The starting design is an antibody Fv, a paired heavy and light variable domain, and the modelling finds no reliable way to seat it on its target, a DUF4248 domain-containing protein from Bacteroides. All structures and binding effects here come from computation rather than experiment.

Target: MKEVNFDWLLQGCHPLSEVAQAYFPCMHNSSAVRSFRKHVKEIVDLYAGLLEVGYTDQITILTPLQIAVLIRHLGLPNQARREMEQ

Starting design: VH: EVQLVQSGAEVKKPGESLKISCKGSGYDFTTAIIGWVRQMPGKGLEWMGDILFLESFTTYSEKFKVQVTISADKSISTAYLQWSSLKASDTAMYYCAREVESDELDGGWRMAYWGQGTLVTVSS VL: DIVMTQTPLSLSVTPGQPASISCRSSQSLLHINGNNVLHWYLQKPGQSPQLLIYKASNRASGVPDRFSGSGSGTDFTLKISRVEAEDVGVYYCSQSLSRRRTFGQGTKVEIK

Predicted structure:
């Protein structure tokens, strides 16, 4: 089984679909994107924070700052960060 | 082991500037969140704000956002709390704490590691 | 900001007796994923605060099982089944559902 690594998330801009798959893995990118946008809107503080840094419901590429806001609220998509704390 | 070591106690006069530090060790700080907590003499804990080292993203308590600046130097895993002009009412113990997340996508950050505290005394 | 209200603010307990501390938030701390984002901290005399309970009911590493947390939404309780001398200190609840974290006022626990 291949090791899942999210180091790429910490650098640069990324397609929203790629980030959405990291947080909400689905067979289809469109399902992951829908889940991502839905959950982001439902978490009021996260949505407000993203809007402050340029997020819109139409954006398809996330900037490093937008990704930092995501990590601030959601953490990294997996437990790799918690393992590094051990 | 995870450790947070704060700079030493400070005795200052009103109007002076001050920058205190919180240096972390024992892990990668790339996605670390370091919070600052004030405790006035005989009083409870007050969250002042925090910084995510990634992109130096800061969040401030409304009460403190005009009074202090939170910053970080990623290269030495250090967070800072800074005043441009101290007041006597800034006399307090200041703690830094590292927040860690649970296993779920819940943002359930909690202050699992605490520094030893920095006592700041501001008197004329 | 989410206001956290603790009751009582002070407890004096006979050793070996139970203690109970209530924490109430001004809005629900229940995350959409079902977790209550409420934590308990203890500050023993002369020490830094330490994490006791996270996400309402999970004991932090090294915390004795006489400590338990419960509650959901806006009402939470920390219980100490049998208070010992080492449990003296100030107990704080805190929420991190909001990016602006807040603490309760603290509950001082002391031995009669």
């Amino acid at each position: 089984m291949k090791e899942v690594n999210f180091d790429w998330l910490l650098q640069g801009c990324h397609p929203l679909s790629e980030v959405a798959q990291a947080y909400f893995p689905c067979m289809h990118n469109s399902s992951a994107v829908r889940s991502f946008r839905k959950h982001v809107k439902e978490i009021v503080d996260l949505y407000a924070g993203l809007l402050e840094v340029g997020y819109t419901d139409q954006i398809t590429i996330l900037t490093p700052l937008q990704i930092a806001v995501l990590i601030r609220h959601l953490g990294l998509p997996n437990q790799a960060r918690r393992e590094m704390e051990q | 082991e995870v450790q947070l070591v704060q700079s030493g106690a400070e005795v200052k006069k009103p109007g002076e500037s001050l920058k205190i530090s919180c240096k972390g060790s024992g892990y990668d700080f790339t996605t670390a969140i370091i919070g600052w907590v004030r405790q006035m003499p005989g009083k409870g804990l007050e969250w002042m704000g925090d910084i995510l080292f990634l992109e130096s993203f800061t969040t401030y308590s409304e009460k403190f956002k005009v009074q202090v600046t939170i910053s970080a130097d990623k290269s030495i895993s250090t967070a800072y709390l800074q005043w441009s002009s101290l007041k006597a009412s800034d006399t307090a113990m200041y703690y830094c704490a590292r927040e860690v997340e649970s296993d779920e996508l819940d943002g359930g950050w909690r202050m699992a590691y605490w520094g030893q505290g920095t006592l700041v005394t501001v008197s004329s | 900001d989410i206001v956290m209200t603790q009751t009582p603010l002070s407890l004096s307990v006979t050793p070996g007796q139970p203690a109970s501390i209530s924490c109430r938030s001004s809005q629900s701390l229940l995350h959409i994923n079902g977790n209550n984002v409420l934590h308990w901290y203890l500050q023993k005399p002369g020490q830094s605060p330490q994490l006791l309970i996270y996400k309402a009911s999970n004991r932090a590493s090294g915390v004795p099982d006489r400590f338990s947390g419960s509650g959901s939404g806006t009402d939470f309780t920390l219980k100490i089944s049998r208070v010992e001398a080492e449990d003296v200190g100030v107990y704080y609840c805190s929420q991190s559902l909001s990016r602006r974290r807040t603490f309760g006022q603290g509950t001082k626990v002391e031995i009669k």

Residues are numbered sequentially along each chain, not by an antibody scheme, and binder residues are marked heavy or light. Each variant is built on and compared with the baseline, the best design so far.

Statement: heavy Asp50→Thr would impair predicted recognition of the target. True?

Result: True, recognition is predicted to suffer. The mutation removes a negative charge from CDR-H2, but neither design has a dependable pose, so no contact explains the loss. The starting design remains the baseline.

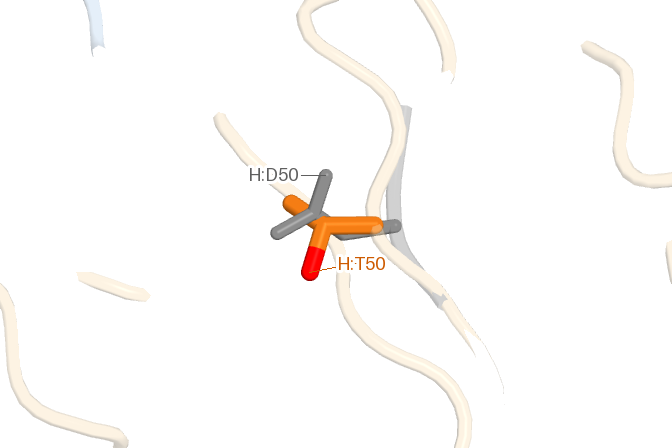
Heavy Asp50→Thr, with the old side chain gray and the new one orange; target residues, blue in these close-ups, are too distant to appear. Dashes in these pictures mark polar contacts in a single prediction; the description keeps to bonds found in a majority of the models.

Could you let me know whether heavy Phe57→Ala + heavy Ser102→Asp is likely to hurt the interaction?

Result: Yes, it is expected to hurt. CDR-H2 loses an aromatic ring and CDR-H3 gains a negative charge. With the pose still uncertain, neither mutation can be singled out, and both are dropped.

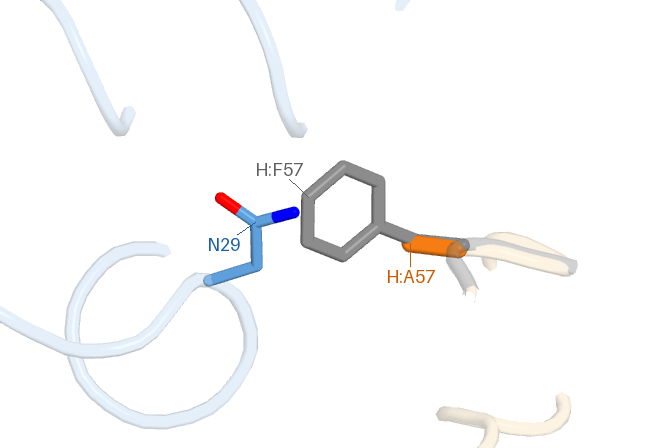
Heavy Phe57→Ala, superimposed, with target Asn29.

Might heavy Trp109→Val + light Ser98→Lys make this a weaker binder?

Result: Yes, a weaker one by prediction. A large ring in CDR-H3 becomes a small branched side chain, while CDR-L3 gains a positive charge. There is no trustworthy interface to show which matters, and the baseline stands.

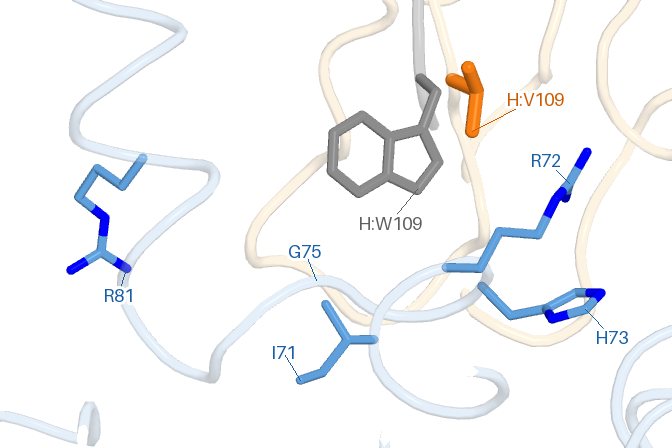
Heavy Trp109→Val, with target Ile71, Arg72, His73, Gly75 and Arg81.

Suppose heavy Asp50→Asn + light Ile32→Phe were present. Would the antibody become a poorer binder?

Result: Yes, it is modelled as poorer. CDR-H2 loses a charge and CDR-L1 gains bulk, again without a settled pose. Both variants lacking heavy Asp50 fare worse, hinting that its charge is useful, although the light mutation could be responsible here. Neither is kept.

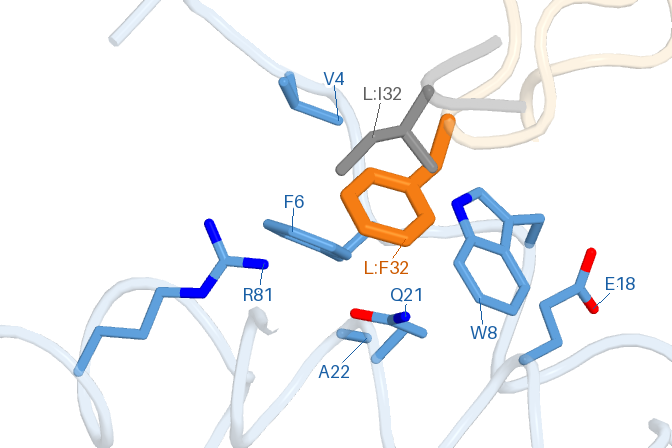
Light Ile32→Phe, superimposed, with target residues including Phe6, Trp8, Glu18 and Gln21.

Does heavy Thr59→Trp strengthen binding to the target?

Result: No, predicted binding gets weaker. This CDR-H2 position may prefer a small polar side chain to a bulky ring, but the placement is too uncertain to confirm that. The threonine stays.

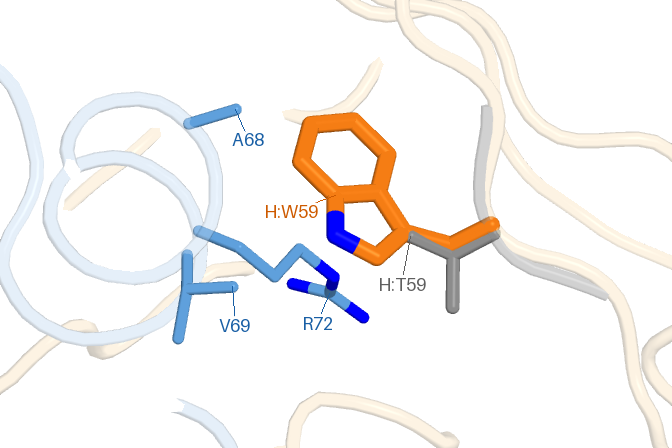
Heavy Thr59→Trp, superimposed, with target Ala68, Val69 and Arg72.

Compare the light His31→Leu variant with the baseline: which binds more tightly?

Result: The baseline, by prediction. A polar ring in CDR-L1 gives way to a hydrophobic side chain that cannot form hydrogen bonds. Neither design sits convincingly on the target, so the cause is unresolved.

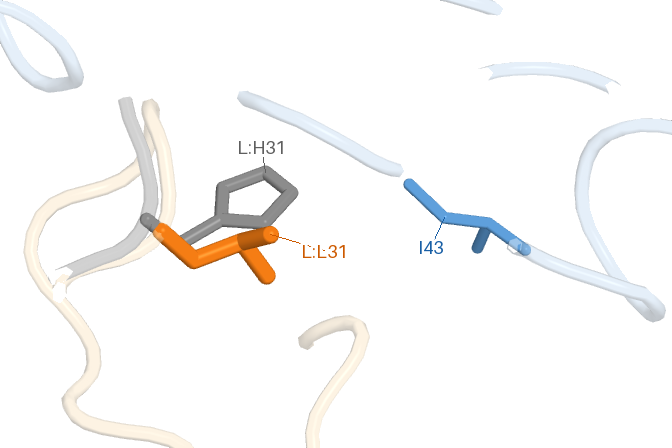
Light His31→Leu, superimposed, with target Ile43.

Statement: heavy Leu52→Trp + light Arg99→Trp would impair predicted recognition. True?

Result: True, computed recognition is impaired. Large rings enter CDR-H2 and CDR-L3, and the latter loses a positive charge. No reliable contacts are available to separate these effects, and the starting design is still the baseline.

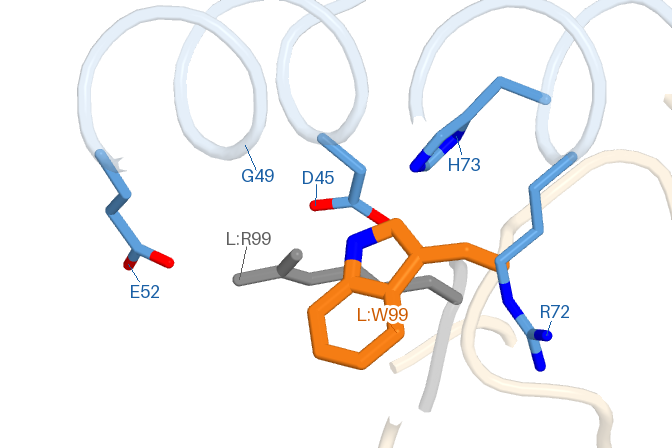
Light Arg99→Trp, with target Asp45, Gly49, Glu52, Arg72 and His73.

Could you tell me whether heavy Glu101→Asn is likely to hurt the interaction?

Result: No, it is predicted to help greatly. The antibody now takes a defined pose, in which heavy Asn101 of CDR-H3 only grazes target His73, Leu74 and Gly75. Such faint contact hardly explains so large a gain, which suggests that the benefit lies in removing the charge or length of the glutamate. This variant becomes the baseline.

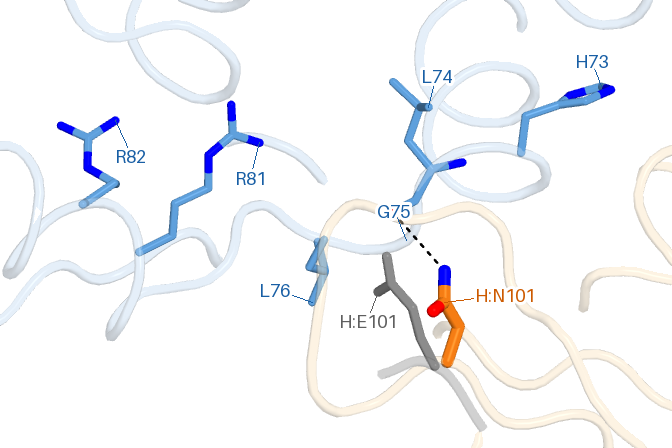
Heavy Glu101→Asn, with target His73, Leu74, Gly75, Leu76, Arg81 and Arg82.

Might heavy Leu52→Asp make this a weaker binder?

Result: Yes, far weaker by prediction. In the baseline, this CDR-H2 leucine rests against target Ala68 and Arg72, and with aspartate the defined pose is lost. A short, charged side chain is probably a poor substitute against alanine and the hydrocarbon stem of arginine, even with a positive charge nearby. The leucine is retained.

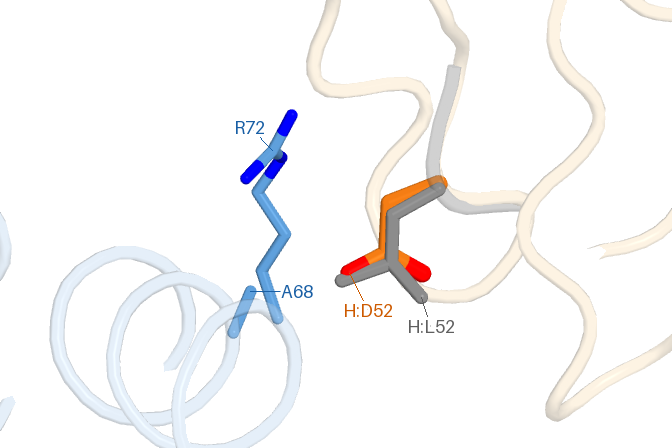
Heavy Leu52→Asp, superimposed, with target Ala68 and Arg72.

Suppose light Arg101→Trp were present. Would the antibody become a poorer binder?

Result: No, it is modelled as a better one. The CDR-L3 arginine holds a positive charge close to target Arg72, whereas the tryptophan makes no lasting target contact. Relief of repulsion is therefore the likely benefit.

Other contacts shift too. Heavy Leu52 now reaches target Ile71, and heavy Asp106 meets target His73. Light Arg99 gives up its packing and backbone hydrogen bond with target Asp45, and replaces heavy Trp109 in hydrogen bonding to the backbone of target Arg72. The mutation joins heavy Glu101→Asn in the baseline.

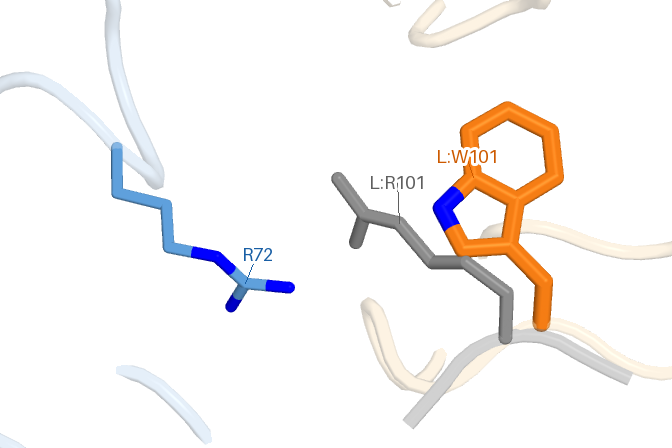
Light Arg101→Trp, with target Arg72.

Does heavy Val100→Ile + light Ile32→Leu strengthen binding?

Result: No, computed binding gets weaker. Heavy position 100, in CDR-H3, has no persistent target contact with either side chain. In CDR-L1, light Ile32 brushes target Glu42 and Ile43, while leucine lies against Glu42. Heavy Asp106 also loses its contact with target His73. That loss may contribute, but it cannot be assigned to either mutation, and both are dropped.

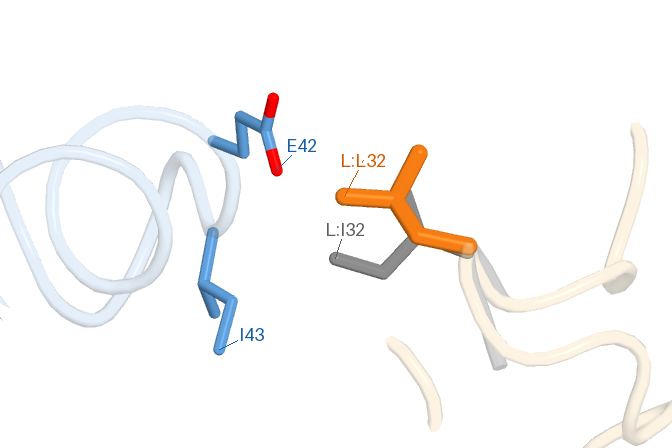
Light Ile32→Leu, with target Glu42 and Ile43.

Compare the heavy Thr59→Lys + heavy Ser102→Ile variant with the baseline: which binds more tightly?

Result: The baseline, by a wide predicted margin. Heavy Thr59 both touches target Arg72 and hydrogen bonds to it. Lysine keeps the packing but loses the bond, and brings a positive side chain to a positive partner. Heavy Ser102 skims target Arg82, a contact that isoleucine does not maintain. The lysine is a plausible cause, and tryptophan at that position also fared worse, but the isoleucine may share the blame.

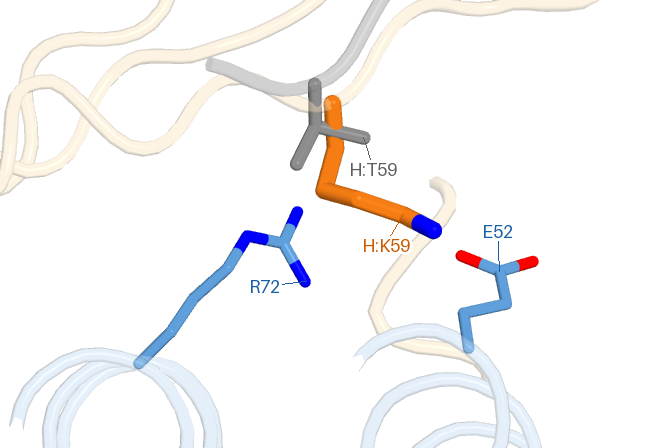
Heavy Thr59→Lys, with target Glu52 and Arg72.

Statement: heavy Phe57→Leu would impair predicted recognition. True?

Result: Not true; modelled recognition stays about steady. The CDR-H2 phenylalanine covers target Leu65, Val69 and Arg72, while leucine covers Ala68, Val69 and Arg72. This largely nonpolar helix face seems to accept either an aromatic or an aliphatic partner of sufficient size. The baseline keeps phenylalanine.

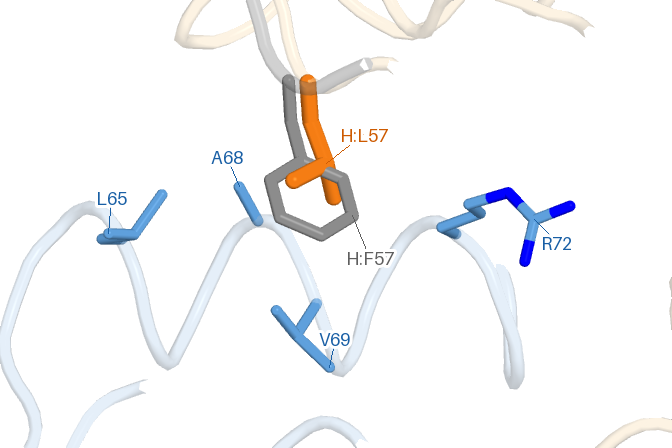
Heavy Phe57→Leu, with target Leu65, Ala68, Val69 and Arg72.

Could you let me know whether heavy Ile33→Asp is likely to hurt the interaction?

Result: Yes, it is expected to hurt badly. The CDR-H1 isoleucine leans on target Arg72, and the aspartate variant has no dependable pose. As at heavy position 52, an opposite charge apparently cannot replace hydrophobic packing around this arginine. The isoleucine stays.

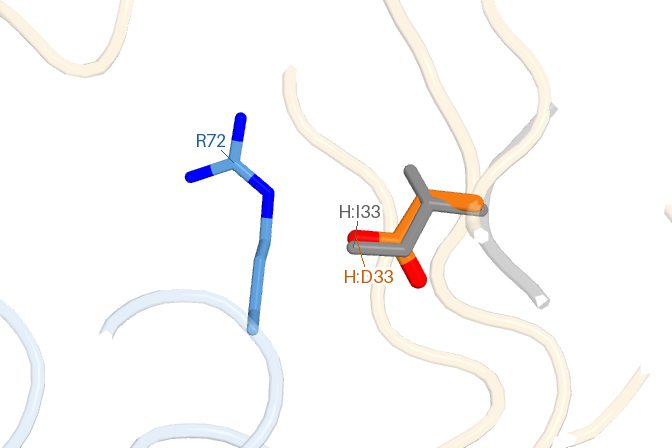
Heavy Ile33→Asp, superimposed, with target Arg72.

Might heavy Asp106→Gly + light Arg99→Thr make this a weaker binder?

Result: Not weaker; it is predicted to be stronger. In CDR-H3, heavy Asp106 lies against target His73 and Leu74, while glycine forms a backbone-to-backbone hydrogen bond with Leu74, perhaps helped by its flexibility. In CDR-L3, light Arg99 contacts target Arg72 and His73 and hydrogen bonds to Arg72, but also puts two positive charges close together. Threonine removes that pairing, keeps the His73 contact and settles against target Asp45, hydrogen bonding to it through both side chain and backbone.

Nearby, light Leu97 gains contact with target Val44, and light Ser98 gains a hydrogen bond to target Asp45. In exchange, heavy Thr31 leaves target Ile71, heavy Phe57 leaves target Leu65, and heavy Thr59 loses its hydrogen bond to target Arg72. Neither mutation can be credited alone, and both enter the baseline.

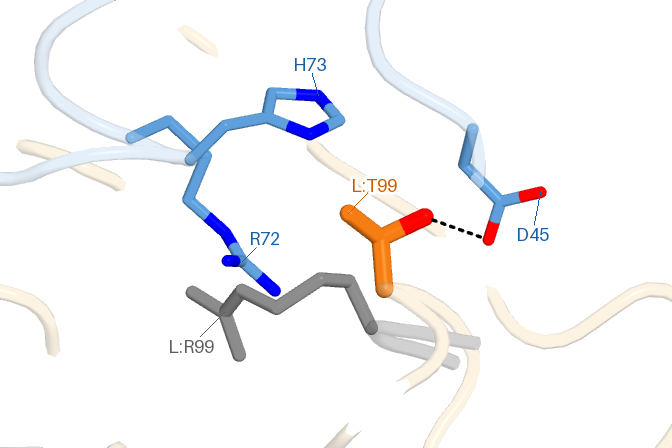
Light Arg99→Thr, with target Asp45, Arg72 and His73.

Suppose heavy Asn101→Ser were present. Would the antibody become a poorer binder?

Result: No, it is computed to be about as good as before. The asparagine has only glancing contact with target Leu74, Gln79 and Glu83, and serine with the latter two. A salt bridge appears between heavy Glu99 and target Arg72 without a clear net gain. This fits a position that prefers a small neutral residue to glutamate but contributes little contact itself. Asparagine stays.

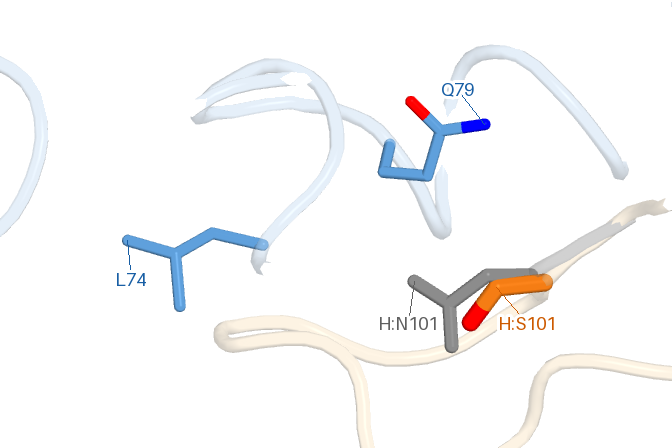
Heavy Asn101→Ser, with target Leu74 and Gln79.

The best design overall carries heavy Glu101→Asn + heavy Asp106→Gly + light Arg99→Thr + light Arg101→Trp. It has a confidently modelled interface and is predicted to bind far better than the starting design.

Final design: VH: EVQLVQSGAEVKKPGESLKISCKGSGYDFTTAIIGWVRQMPGKGLEWMGDILFLESFTTYSEKFKVQVTISADKSISTAYLQWSSLKASDTAMYYCAREVNSDELGGGWRMAYWGQGTLVTVSS VL: DIVMTQTPLSLSVTPGQPASISCRSSQSLLHINGNNVLHWYLQKPGQSPQLLIYKASNRASGVPDRFSGSGSGTDFTLKISRVEAEDVGVYYCSQSLSTRWTFGQGTKVEIK

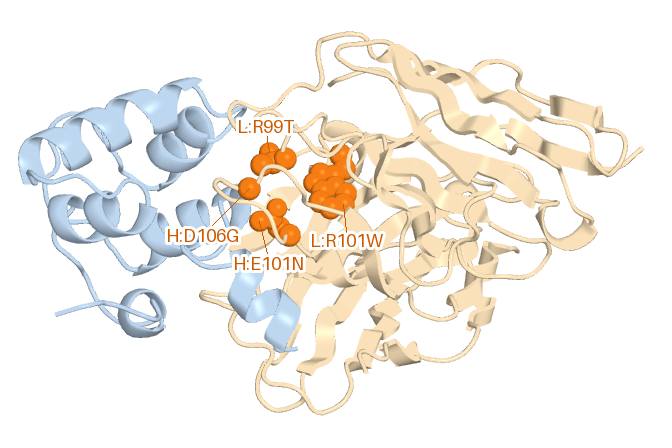
The whole final complex, with the target pale blue, the binder pale orange and the side chains that differ from the start as orange spheres.

The predictions favor a binder organized around target Arg72 and its helix. Heavy Asp50 supplies a salt bridge to that arginine, while hydrophobic heavy Ile33, Leu52 and Phe57 surround it, with leucine serving about equally at heavy position 57. Heavy Thr31, Leu54 and Glu55 extend the contact over target Leu10, Pro64, Leu65 and Ala68, though no variant tests them.

In CDR-H3, the favored arrangement has a small neutral residue at heavy position 101, heavy Gly106 and Trp109 hydrogen bonding to the target backbone at Leu74 and His73, and heavy Leu105 against target Phe24. On the light chain, it has the small hydroxyl side chains of Ser98 and Thr99 facing target Asp45, and hydrophobic light Ile32 and Leu97 on target Ile43 and Val44.

The predictions argue against positive side chains beside target Arg72, aspartate in place of the hydrophobic residues at heavy positions 33 and 52, loss of heavy Asp50, large residues at heavy position 59 and glutamate at heavy position 101.